Side-chain changes in a minibinder against a DUF2703 domain-containing protein

The binder covers an exposed strand edge, with the helix and loops beside it, on a DUF2703 domain-containing protein from a Deltaproteobacteria bacterium. This surface offers backbone groups for hydrogen bonding and a mixture of nonpolar and polar side chains. All structures and binding effects described here are computed estimates that still need testing by experiment.

Target sequence: MRKILVEYLRLEKEGNTCSRCASSEDVVKRVVREFSEENPGVEIELKEIPLDEKRIGESNTLRINGKDIKEILKTGEEIKTLCVSGCDMIGGTMYCNSFVYKGKVVDSLPEEMLREALRLVIDKA

Starting binder, 82 residues: MPKFEVYEENGPPKLKDELEDNTHNIMIKRDDGETLLVRMNASGEEAEEFMEKLRRLDEKEFLKLLKKYAKKGQITVYLLKQ

Folding the sequences together gives this model.
């Protein structure tokens, strides 16, 4: 049984998160479930980690076995974009992490990006 | 009284992708050292009007305008490293 830890970090305030993080979190939950079913020798533990405003710069971060998905896929440097729903939550200006996948910058985690990263992790075992 | 440099440019290489017609890269350099790239879906005339609006605003109203346009989905604002 191969064990994999997936951690998703997002800002949480009063039980809410920003819209991009909510979308990313839904993708993570679904893909983790589906990937486990498709790969019976693999057990995935998902940790959804709430962040306070002091750690806002880490919002919308995905790690597999402690390693950031952009390091696993070698997709380059951190990119941050203005997060309007996050701004409304904190009453200020918020820049959140975006993902880079297949040369495109996107706000929410693409399903295929996570599947590719999980495949790479299990293939290196 | 912060000063803004607002001008159109292609942006840094890592955000340099194929631009569709009516997509503009607008650079905003703030006095505090922060650089923003605004990618806007608009005609050239609308982009010029947007840039002129930005140049006339103070720091507080400048951010309000960016949030307004981002909420409409007309712009994306990238925070660039210095």
């Amino acid at each position: 049984m191969r064990k994999i830890l997936v951690e998703y970090l997002r800002l949480e305030k009063e039980g809410n998160t920003c819209s991009r993080c909510a979308s990313s979190e839904d993708v993570v939950k679904r893909v983790v479930r589906e990937f486990s079913e498709e790969n019976p020798g693999v057990e995935i533990e998902l940790k959804e980690i709430p962040l306070d405003e002091k750690r806002i710069g880490e919002s919308n971060t995905l790690r597999i076995n402690g390693k950031d998905i952009k390091e696993i896929l070698k997709t380059g440097e951190e990119i941050k974009t203005l997060c309007v729903s996050g701004c409304d939550m904190i009453g200020g200006t918020m820049y959140c992490n975006s993902f880079v996948y297949k040369g495109k910058v996107v706000d929410s985690l693409p399903e295929e990006m996570l599947r590719e990263a999980l495949r790479l992790v299990i293939d290196k075992a | 009284m912060p000063k803004f440099e607002v001008y159109e440019e292609n942006g840094p290489p890592k955000l340099k992708d194929e631009l569709e017609d009516n997509t503009h890269n607008i650079m905003i350099k703030r006095d505090d050292g922060e650089t923003l790239l605004v990618r806007m879906n608009a005609s050239g005339e609308e982009a010029e009007e947007f840039m002129e609006k930005l140049r006339r605003l103070d720091e507080k109203e400048f951010l309000k305008l960016l949030k307004k346009y981002a909420k409409k989905g007309q712009i994306t604002v990238y925070l660039l490293k210095q």

The binder's fourth strand pairs with the target strand, with Val77 and Leu79 making backbone hydrogen bonds to target Leu82 and Lys80, respectively. Its second helix lies against target Val84 and Cys87, and its third strand reaches target Tyr95. Each variant is built on and compared with the working design, the best so far. Swaps are always in the binder, and target residues are labeled as such.

The first variant swaps Lys14 to Asn, Glu34 to Gln, Lys67 to Val and Tyr78 to Asn, and is predicted to bind worse. In the fourth strand, Tyr78 rests against target Ile79, Thr81 and Val105, whereas Asn only grazes the target strand. In the second helix, Val cannot reproduce the hydrogen bond from Lys67 to the backbone of target Gly92, and packing against target Cys87 fades. Either loss could matter, while contacts at positions 14 and 34 are unchanged.

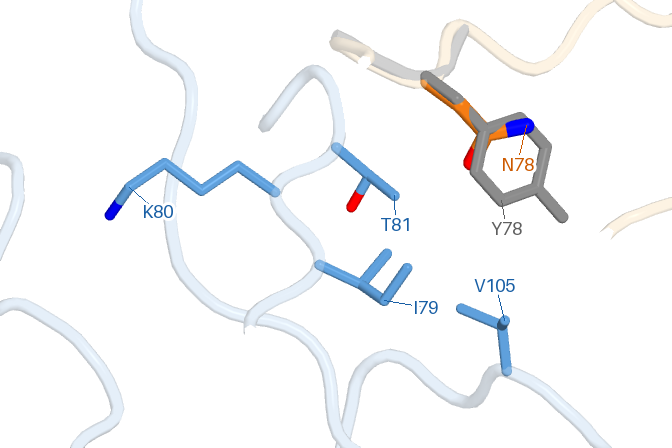
Tyr78 to Asn, with the old side chain in gray, the new one in orange, and target Ile79, Lys80, Thr81 and Val105 in blue. Each close-up shows one of several predicted models, with close polar atoms joined by dashes; a bond that most other predictions lack is treated as absent in the text.

Swapping Glu34 to Asp and Leu36 to Lys, both in the third strand, leaves predicted affinity about the same. Asp34 gives up only a faint contact with target Tyr95. Lys36 lies against that ring as Leu did, probably using the hydrocarbon part of its side chain. The starting sequence remains the working design.

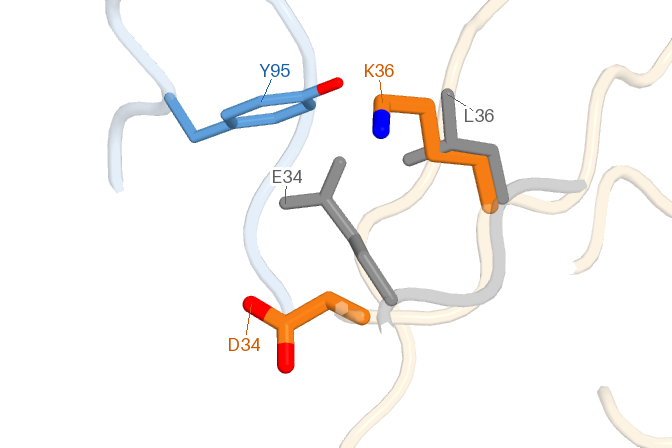
Leu36 to Lys and Glu34 to Asp, with target Tyr95.

Pairing Glu34 to Asp with Tyr78 to Gly is predicted to weaken binding. Glycine has no side chain to cover target Ile79 and Val105, and a new contact between binder Lys14 and target Glu77 does not compensate. Because Asp34 is tolerated in the previous variant, the missing ring is the likelier cause.

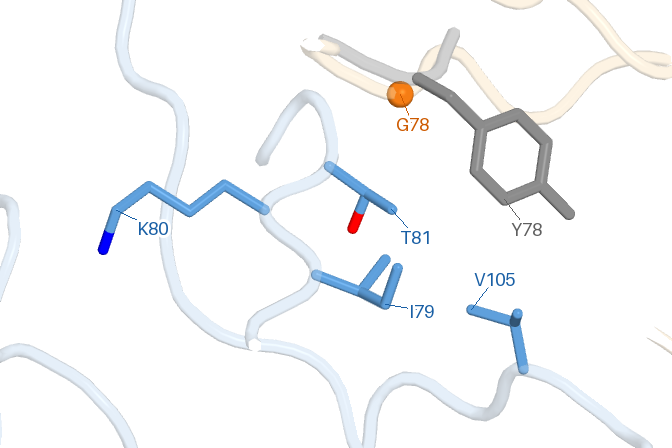
Tyr78 to Gly, with target Ile79, Lys80, Thr81 and Val105.

With Lys14 to Arg and Leu66 to Asp, predicted affinity decreases. Arg14, in a loop, brushes target Glu77 and Ile79, position 66 stays in light contact with target Leu82, and binder Leu63 settles against target Thr93. These contacts do not explain the decline, although a helix carboxylate so near a nonpolar side chain may be costly.

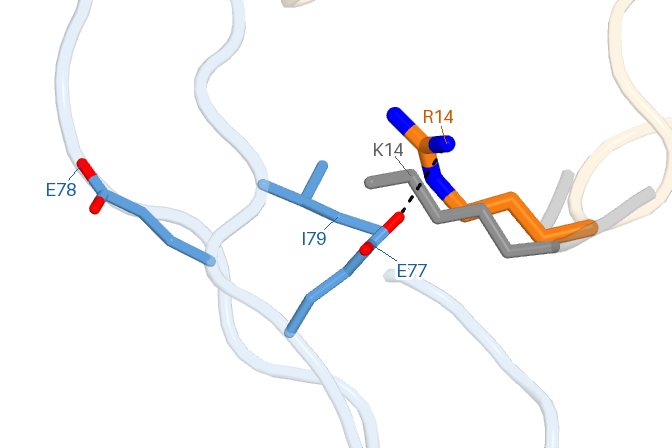
Lys14 to Arg, with target Glu77, Glu78 and Ile79.

The swaps Tyr78 to Phe and Leu79 to Phe make little difference to predicted binding and are not kept. Phe78 covers the same target residues as Tyr, suggesting that the hydroxyl is dispensable. Phe79 preserves both the backbone bond to target Lys80 and the packing against target Tyr95.

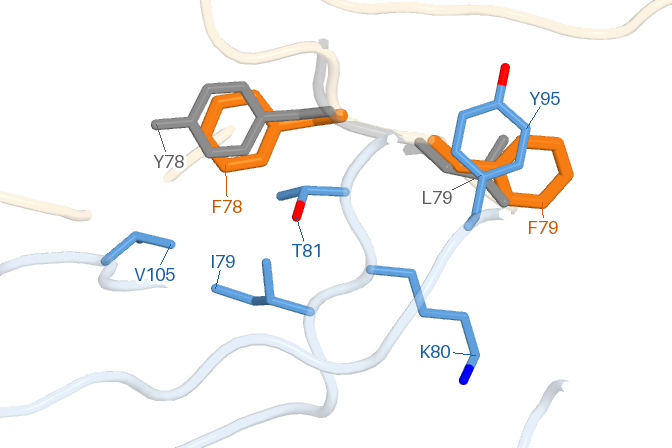
Tyr78 to Phe and Leu79 to Phe, with target Ile79, Lys80, Thr81, Tyr95 and Val105.

The variant carrying Leu36 to Glu and Tyr78 to Asp is a far poorer predicted binder. No reliable complex emerges, so its contacts are unknown. Both swaps put negative charge where side chains had covered largely nonpolar surface, at target Tyr95 and around target Ile79, and stripping water from those charges is probably unfavorable.

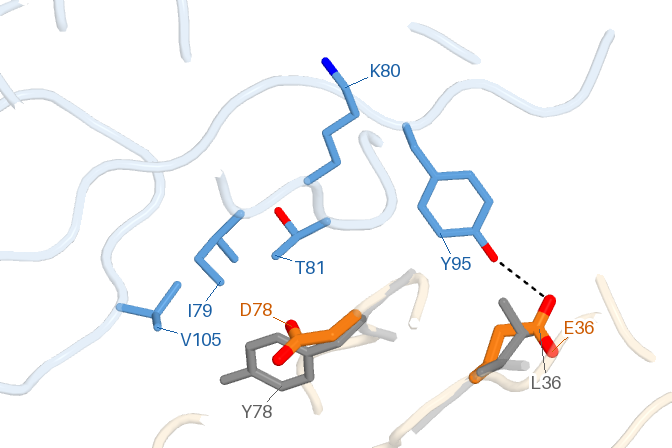
Tyr78 to Asp and Leu36 to Glu, with target Ile79, Thr81, Tyr95 and Val105.

Combining Glu34 to Arg, Leu63 to Ile, Lys67 to Gly and Leu79 to Val is predicted to weaken binding greatly. The binder's placement becomes uncertain. Gly67 removes the side chain that reached target Cys87 and Gly92 and may loosen the helix, while Val79 has less reach toward target Tyr95, but the effects cannot be separated.

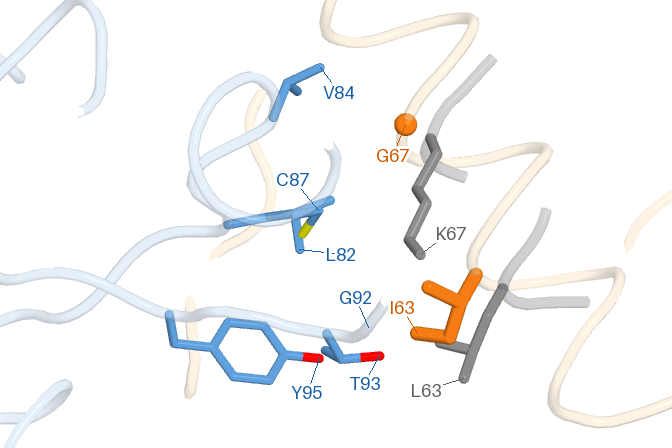
Lys67 to Gly and Leu63 to Ile, with target Leu82, Cys87, Gly92 and Thr93.

Swapping Thr35 to Glu and Lys71 to Arg is predicted to strengthen binding. Lys71, in the second helix, leaned on target Val84, whereas Arg forms a salt bridge with target Asp88. Glu35 makes no lasting contact, so the charge pair is the likelier explanation. Binder Glu34, Lys67 and Leu79 also gain packing against target Tyr95, Val84 and Lys80, respectively. Both swaps enter the working design.

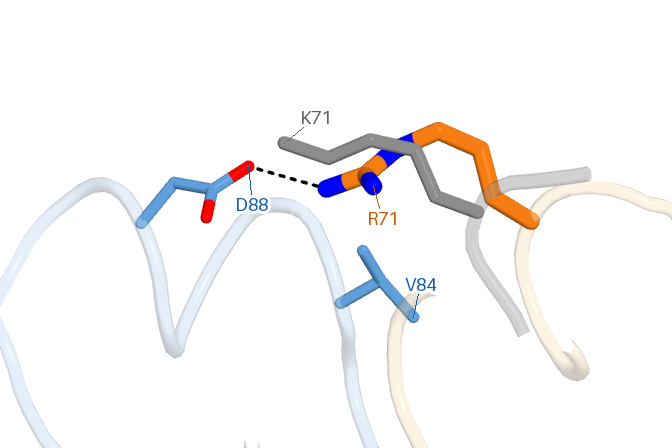
Lys71 to Arg, with target Val84 and Asp88.

With Met40 to Gln, Asp58 to Ser, Phe62 to Val and Leu63 to Met, predicted affinity decreases sharply. No dependable bound structure results. Of the replaced residues, only Leu63 had a steady partner, target Thr93. Losing the bulky nonpolar Met40 and Phe62 may disturb the binder's own fold, which interface contacts would not reveal.

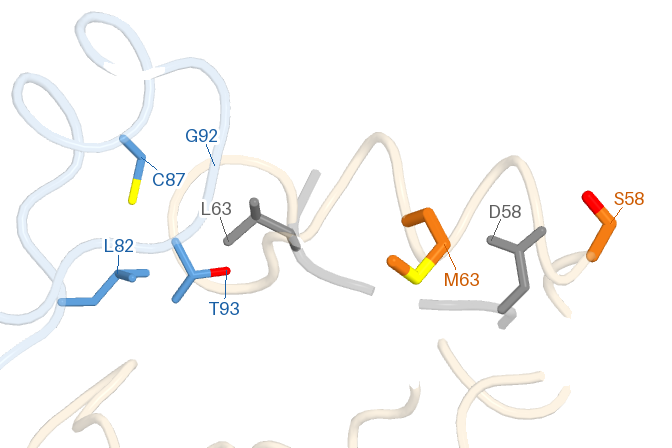
Leu63 to Met and Asp58 to Ser, overlaid on the working design's pose, with target Leu82, Cys87, Gly92 and Thr93.

A variant with Asp17 to Glu and Leu79 to Asp is predicted to bind worse. Asp79 retains the backbone bond to target Lys80 and still meets target Tyr95, but its packing against that lysine disappears. So does that of binder Glu34 against target Tyr95 and binder Lys67 against target Val84. New loop contacts, from Glu17 to target Lys104 and from Leu15 to target Ile79, apparently cannot offset these losses.

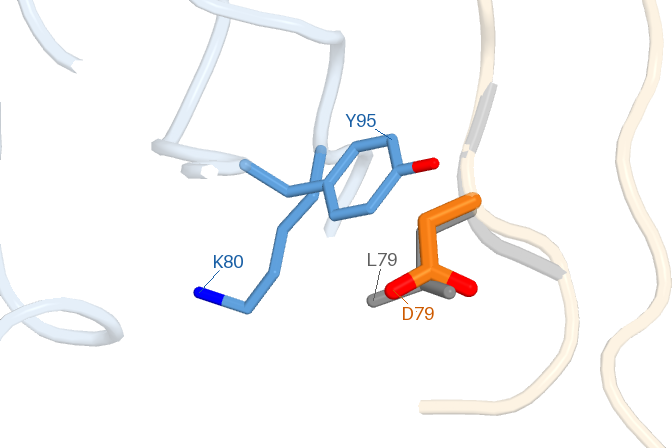
Leu79 to Asp, with target Lys80 and Tyr95.

Together, Leu63 to Phe, Leu66 to Met, Lys67 to Tyr and Tyr78 to Trp give a poorer predicted binder. Tyr67 gains hydrogen bonds to target Thr93 but forfeits the salt bridge that Lys67 makes with target Asp88 in the working design. Trp78 loses target Ile79, Phe63 only skims target Thr93 and Tyr95, and Met66 has no steady partner. The larger side chains seem to fit less well overall.

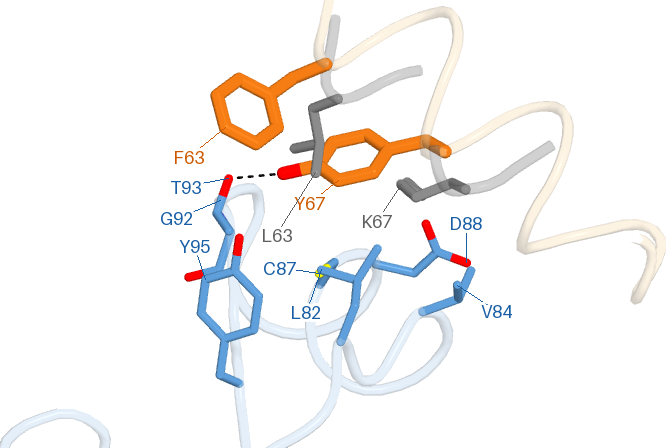
Lys67 to Tyr and Leu63 to Phe, with target Leu82, Cys87, Asp88, Thr93 and Tyr95.

Pairing Lys67 to Tyr with Val77 to Tyr is predicted to weaken binding severely. The complex can no longer be modeled with confidence. Val77 sat against target Leu82 within the strand pairing, where a large ring may not fit. The previous variant still docks with Tyr67, which points toward position 77 without proving it.

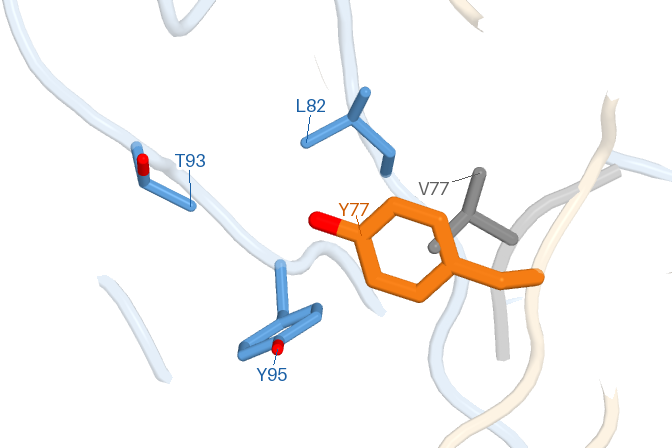
Val77 to Tyr, with target Leu82, Thr93 and Tyr95.

When Asp17 to Glu accompanies Leu79 to Thr, predicted affinity decreases. Thr79 keeps the same partners as Leu, while Glu17 loses light contact with target Gly103 and Val105. The cost may be indirect: binder Lys67 trades target Val84 and Asp88 for the backbone of target Gly92, and binder Glu34 loosens from target Tyr95.

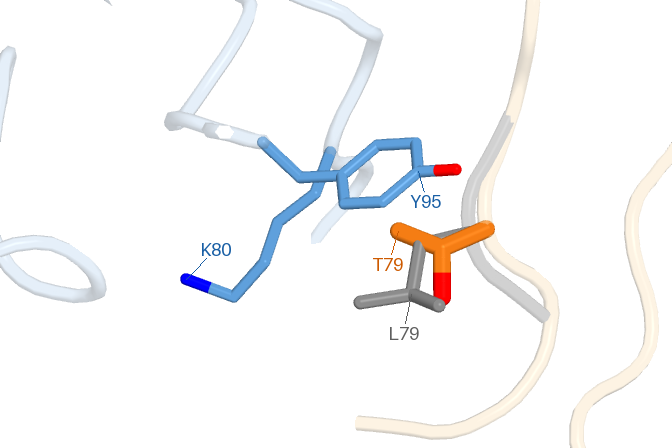
Leu79 to Thr, with target Lys80 and Tyr95.

The combination of Asp17 to Tyr, Val77 to Asn, Tyr78 to Gln and Leu79 to Asn is predicted to bind much worse. It has no well-defined position on the target. Although its fourth strand could in principle make the same backbone bonds, the pairing probably needs support from the largely nonpolar side chains that these amides replace.

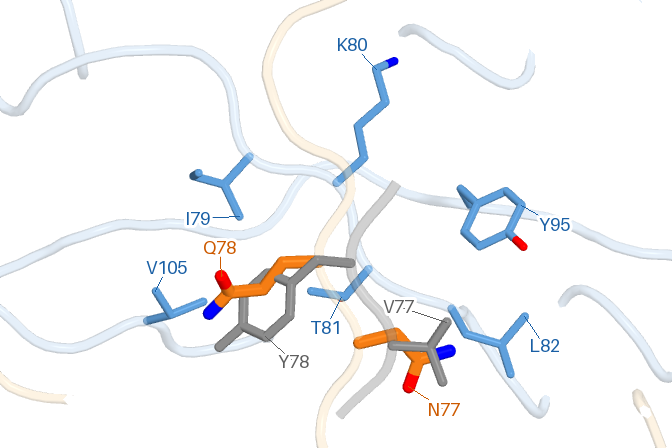
Tyr78 to Gln and Val77 to Asn, with target Ile79, Thr81, Leu82 and Val105.

Swapping Tyr78 to Gln and Leu79 to Glu yields a poorer predicted binder. Gln78 holds target Ile79 but releases target Thr81 and Val105. Glu79 keeps its backbone bond to target Lys80 while losing the packing there, and binder Lys67 again leaves target Val84 and Asp88. Backbone pairing alone thus appears insufficient to preserve predicted affinity.

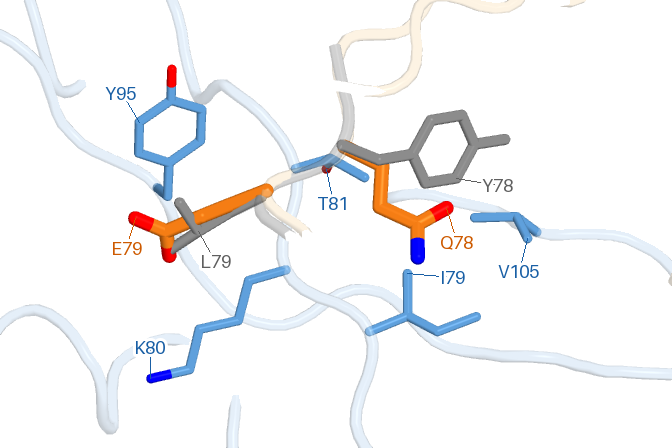
Tyr78 to Gln and Leu79 to Glu, with target Ile79, Lys80, Thr81, Tyr95 and Val105.

With Glu34 to Trp and Leu63 to Met, predicted affinity increases. The direct contacts do not readily explain this, since Trp34 meets target Tyr95 more lightly than Glu did, and Met63 exchanges packing against target Thr93 for glancing contact with target Leu82, Thr93 and Tyr95. Binder Lys67 leaves target Val84 and Asp88 to hydrogen bond with target Gly92 and Thr93, a rearrangement that may help. Both swaps are carried forward.

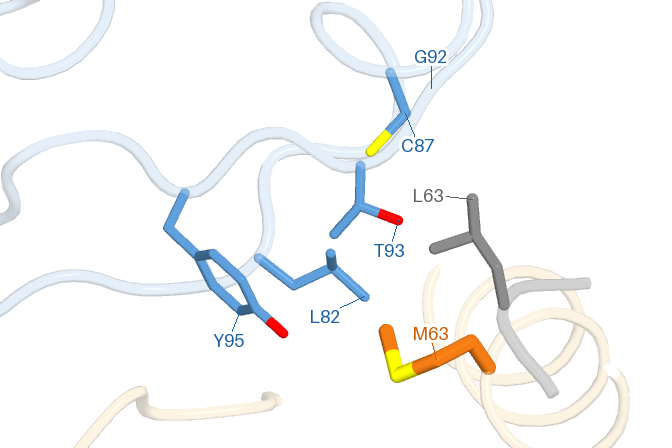
Leu63 to Met, with target Leu82, Cys87, Gly92, Thr93 and Tyr95.

A variant with Glu8 to Leu, Leu36 to Val, Ala70 to Val and Tyr78 to Phe is a better predicted binder. In the second helix, Val70 rests against target Val84, which Ala scarcely reached, and Met63 closes onto target Leu82. Val36 and Phe78 keep their predecessors' partners, and Leu8, in the first strand, has none. Fuller nonpolar packing is a plausible cause, though no swap is isolated. All four join the working design.

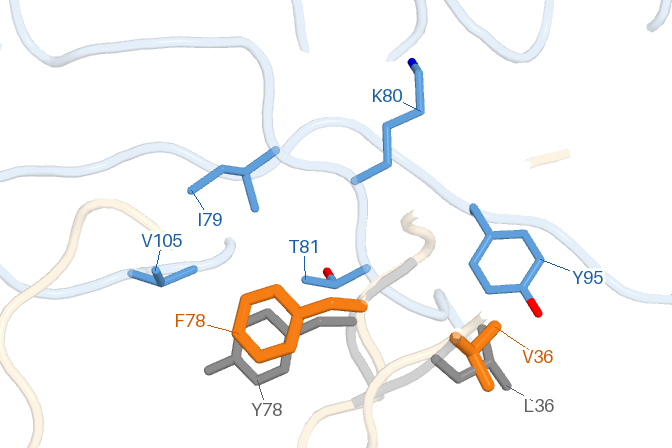
Tyr78 to Phe and Leu36 to Val, with target Ile79, Thr81, Tyr95 and Val105.

Combining Lys16 to Glu, Glu18 to Lys, Trp34 to Phe and Phe78 to Met is predicted to weaken binding. The binder loop loses its backbone bond from position 18 to target Gly103 and its light contact from position 16 to target Val100. Met78 covers only target Ile79, suggesting that a flexible chain substitutes poorly for a flat ring. Phe34 grazes target Tyr95 as Trp did, and binder Lys67 loses its bond to target Thr93.

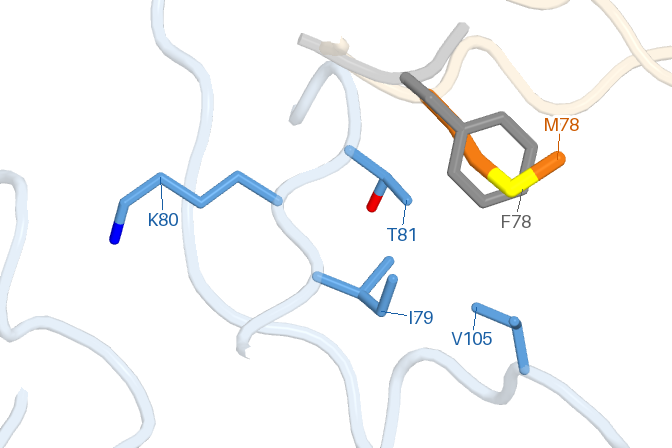
Phe78 to Met, with target Ile79, Lys80, Thr81 and Val105.

After swapping Val77 to Glu and Phe78 to Tyr, the design is predicted to bind far worse. No trustworthy binding arrangement is found. Since Tyr78 serves well in earlier working designs, the likelier cause is the charge of Glu77 where valine lay against target Leu82.

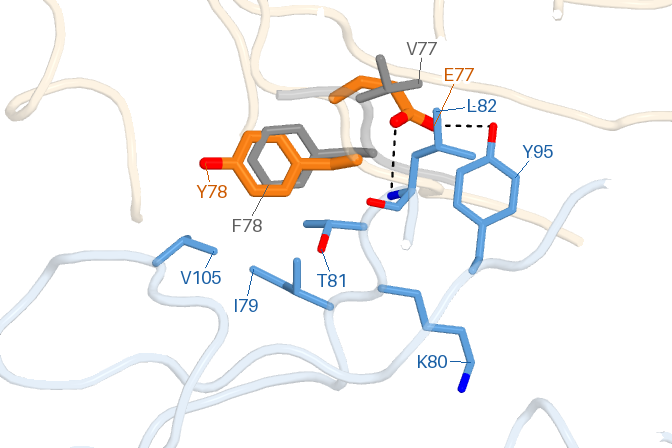
Val77 to Glu and Phe78 to Tyr, with target Ile79, Thr81, Leu82 and Val105.

The best design overall carries Glu8 to Leu, Glu34 to Trp, Thr35 to Glu, Leu36 to Val, Leu63 to Met, Ala70 to Val, Lys71 to Arg and Tyr78 to Phe. It is predicted to bind far better than the start, and its interface is modeled with confidence.

Final sequence: MPKFEVYLENGPPKLKDELEDNTHNIMIKRDDGWEVLVRMNASGEEAEEFMEKLRRLDEKEFMKLLKKYVRKGQITVFLLKQ

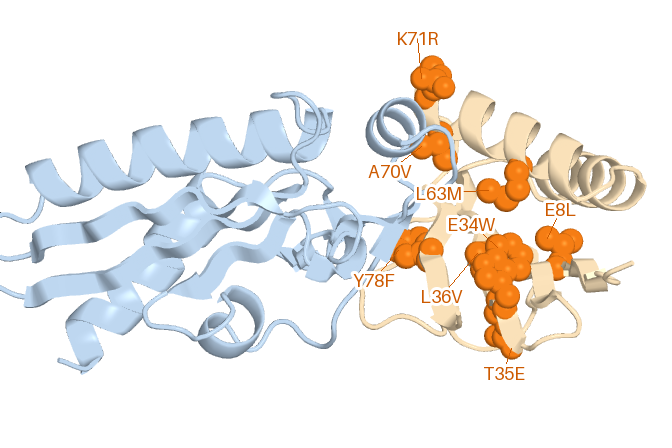
The whole final complex, with the target in pale blue, the binder in pale orange and side chains that differ from the start as orange spheres.

The predictions favor a binder strand that pairs with target Lys80 and Leu82 and covers the neighboring surface with nonpolar side chains. That means a compact Val at position 77 against target Leu82, Phe or Tyr at 78 across target Ile79, Thr81 and Val105, and Leu or Phe at 79 against target Tyr95. Binder position 36 also meets that tyrosine and appears more permissive, accepting Leu, Val or Lys. In the nearby binder loop, Asp17 rests on target Val105 and the backbone of Glu18 bonds to target Gly103.

Along the binder's second helix, the favored arrangement has Met63 against target Leu82, Val70 against target Val84, a long Lys67 reaching over target Cys87 to bond with target Gly92 and Thr93, and Arg71 paired with target Asp88. Because every variant combines swaps, these individual preferences are inferences. With that caution, the predictions argue against polar or bulky residues at 77, small, nonaromatic or oversized residues at 78, polar or acidic residues at 79, and replacing Lys67 with Gly, Val or Tyr.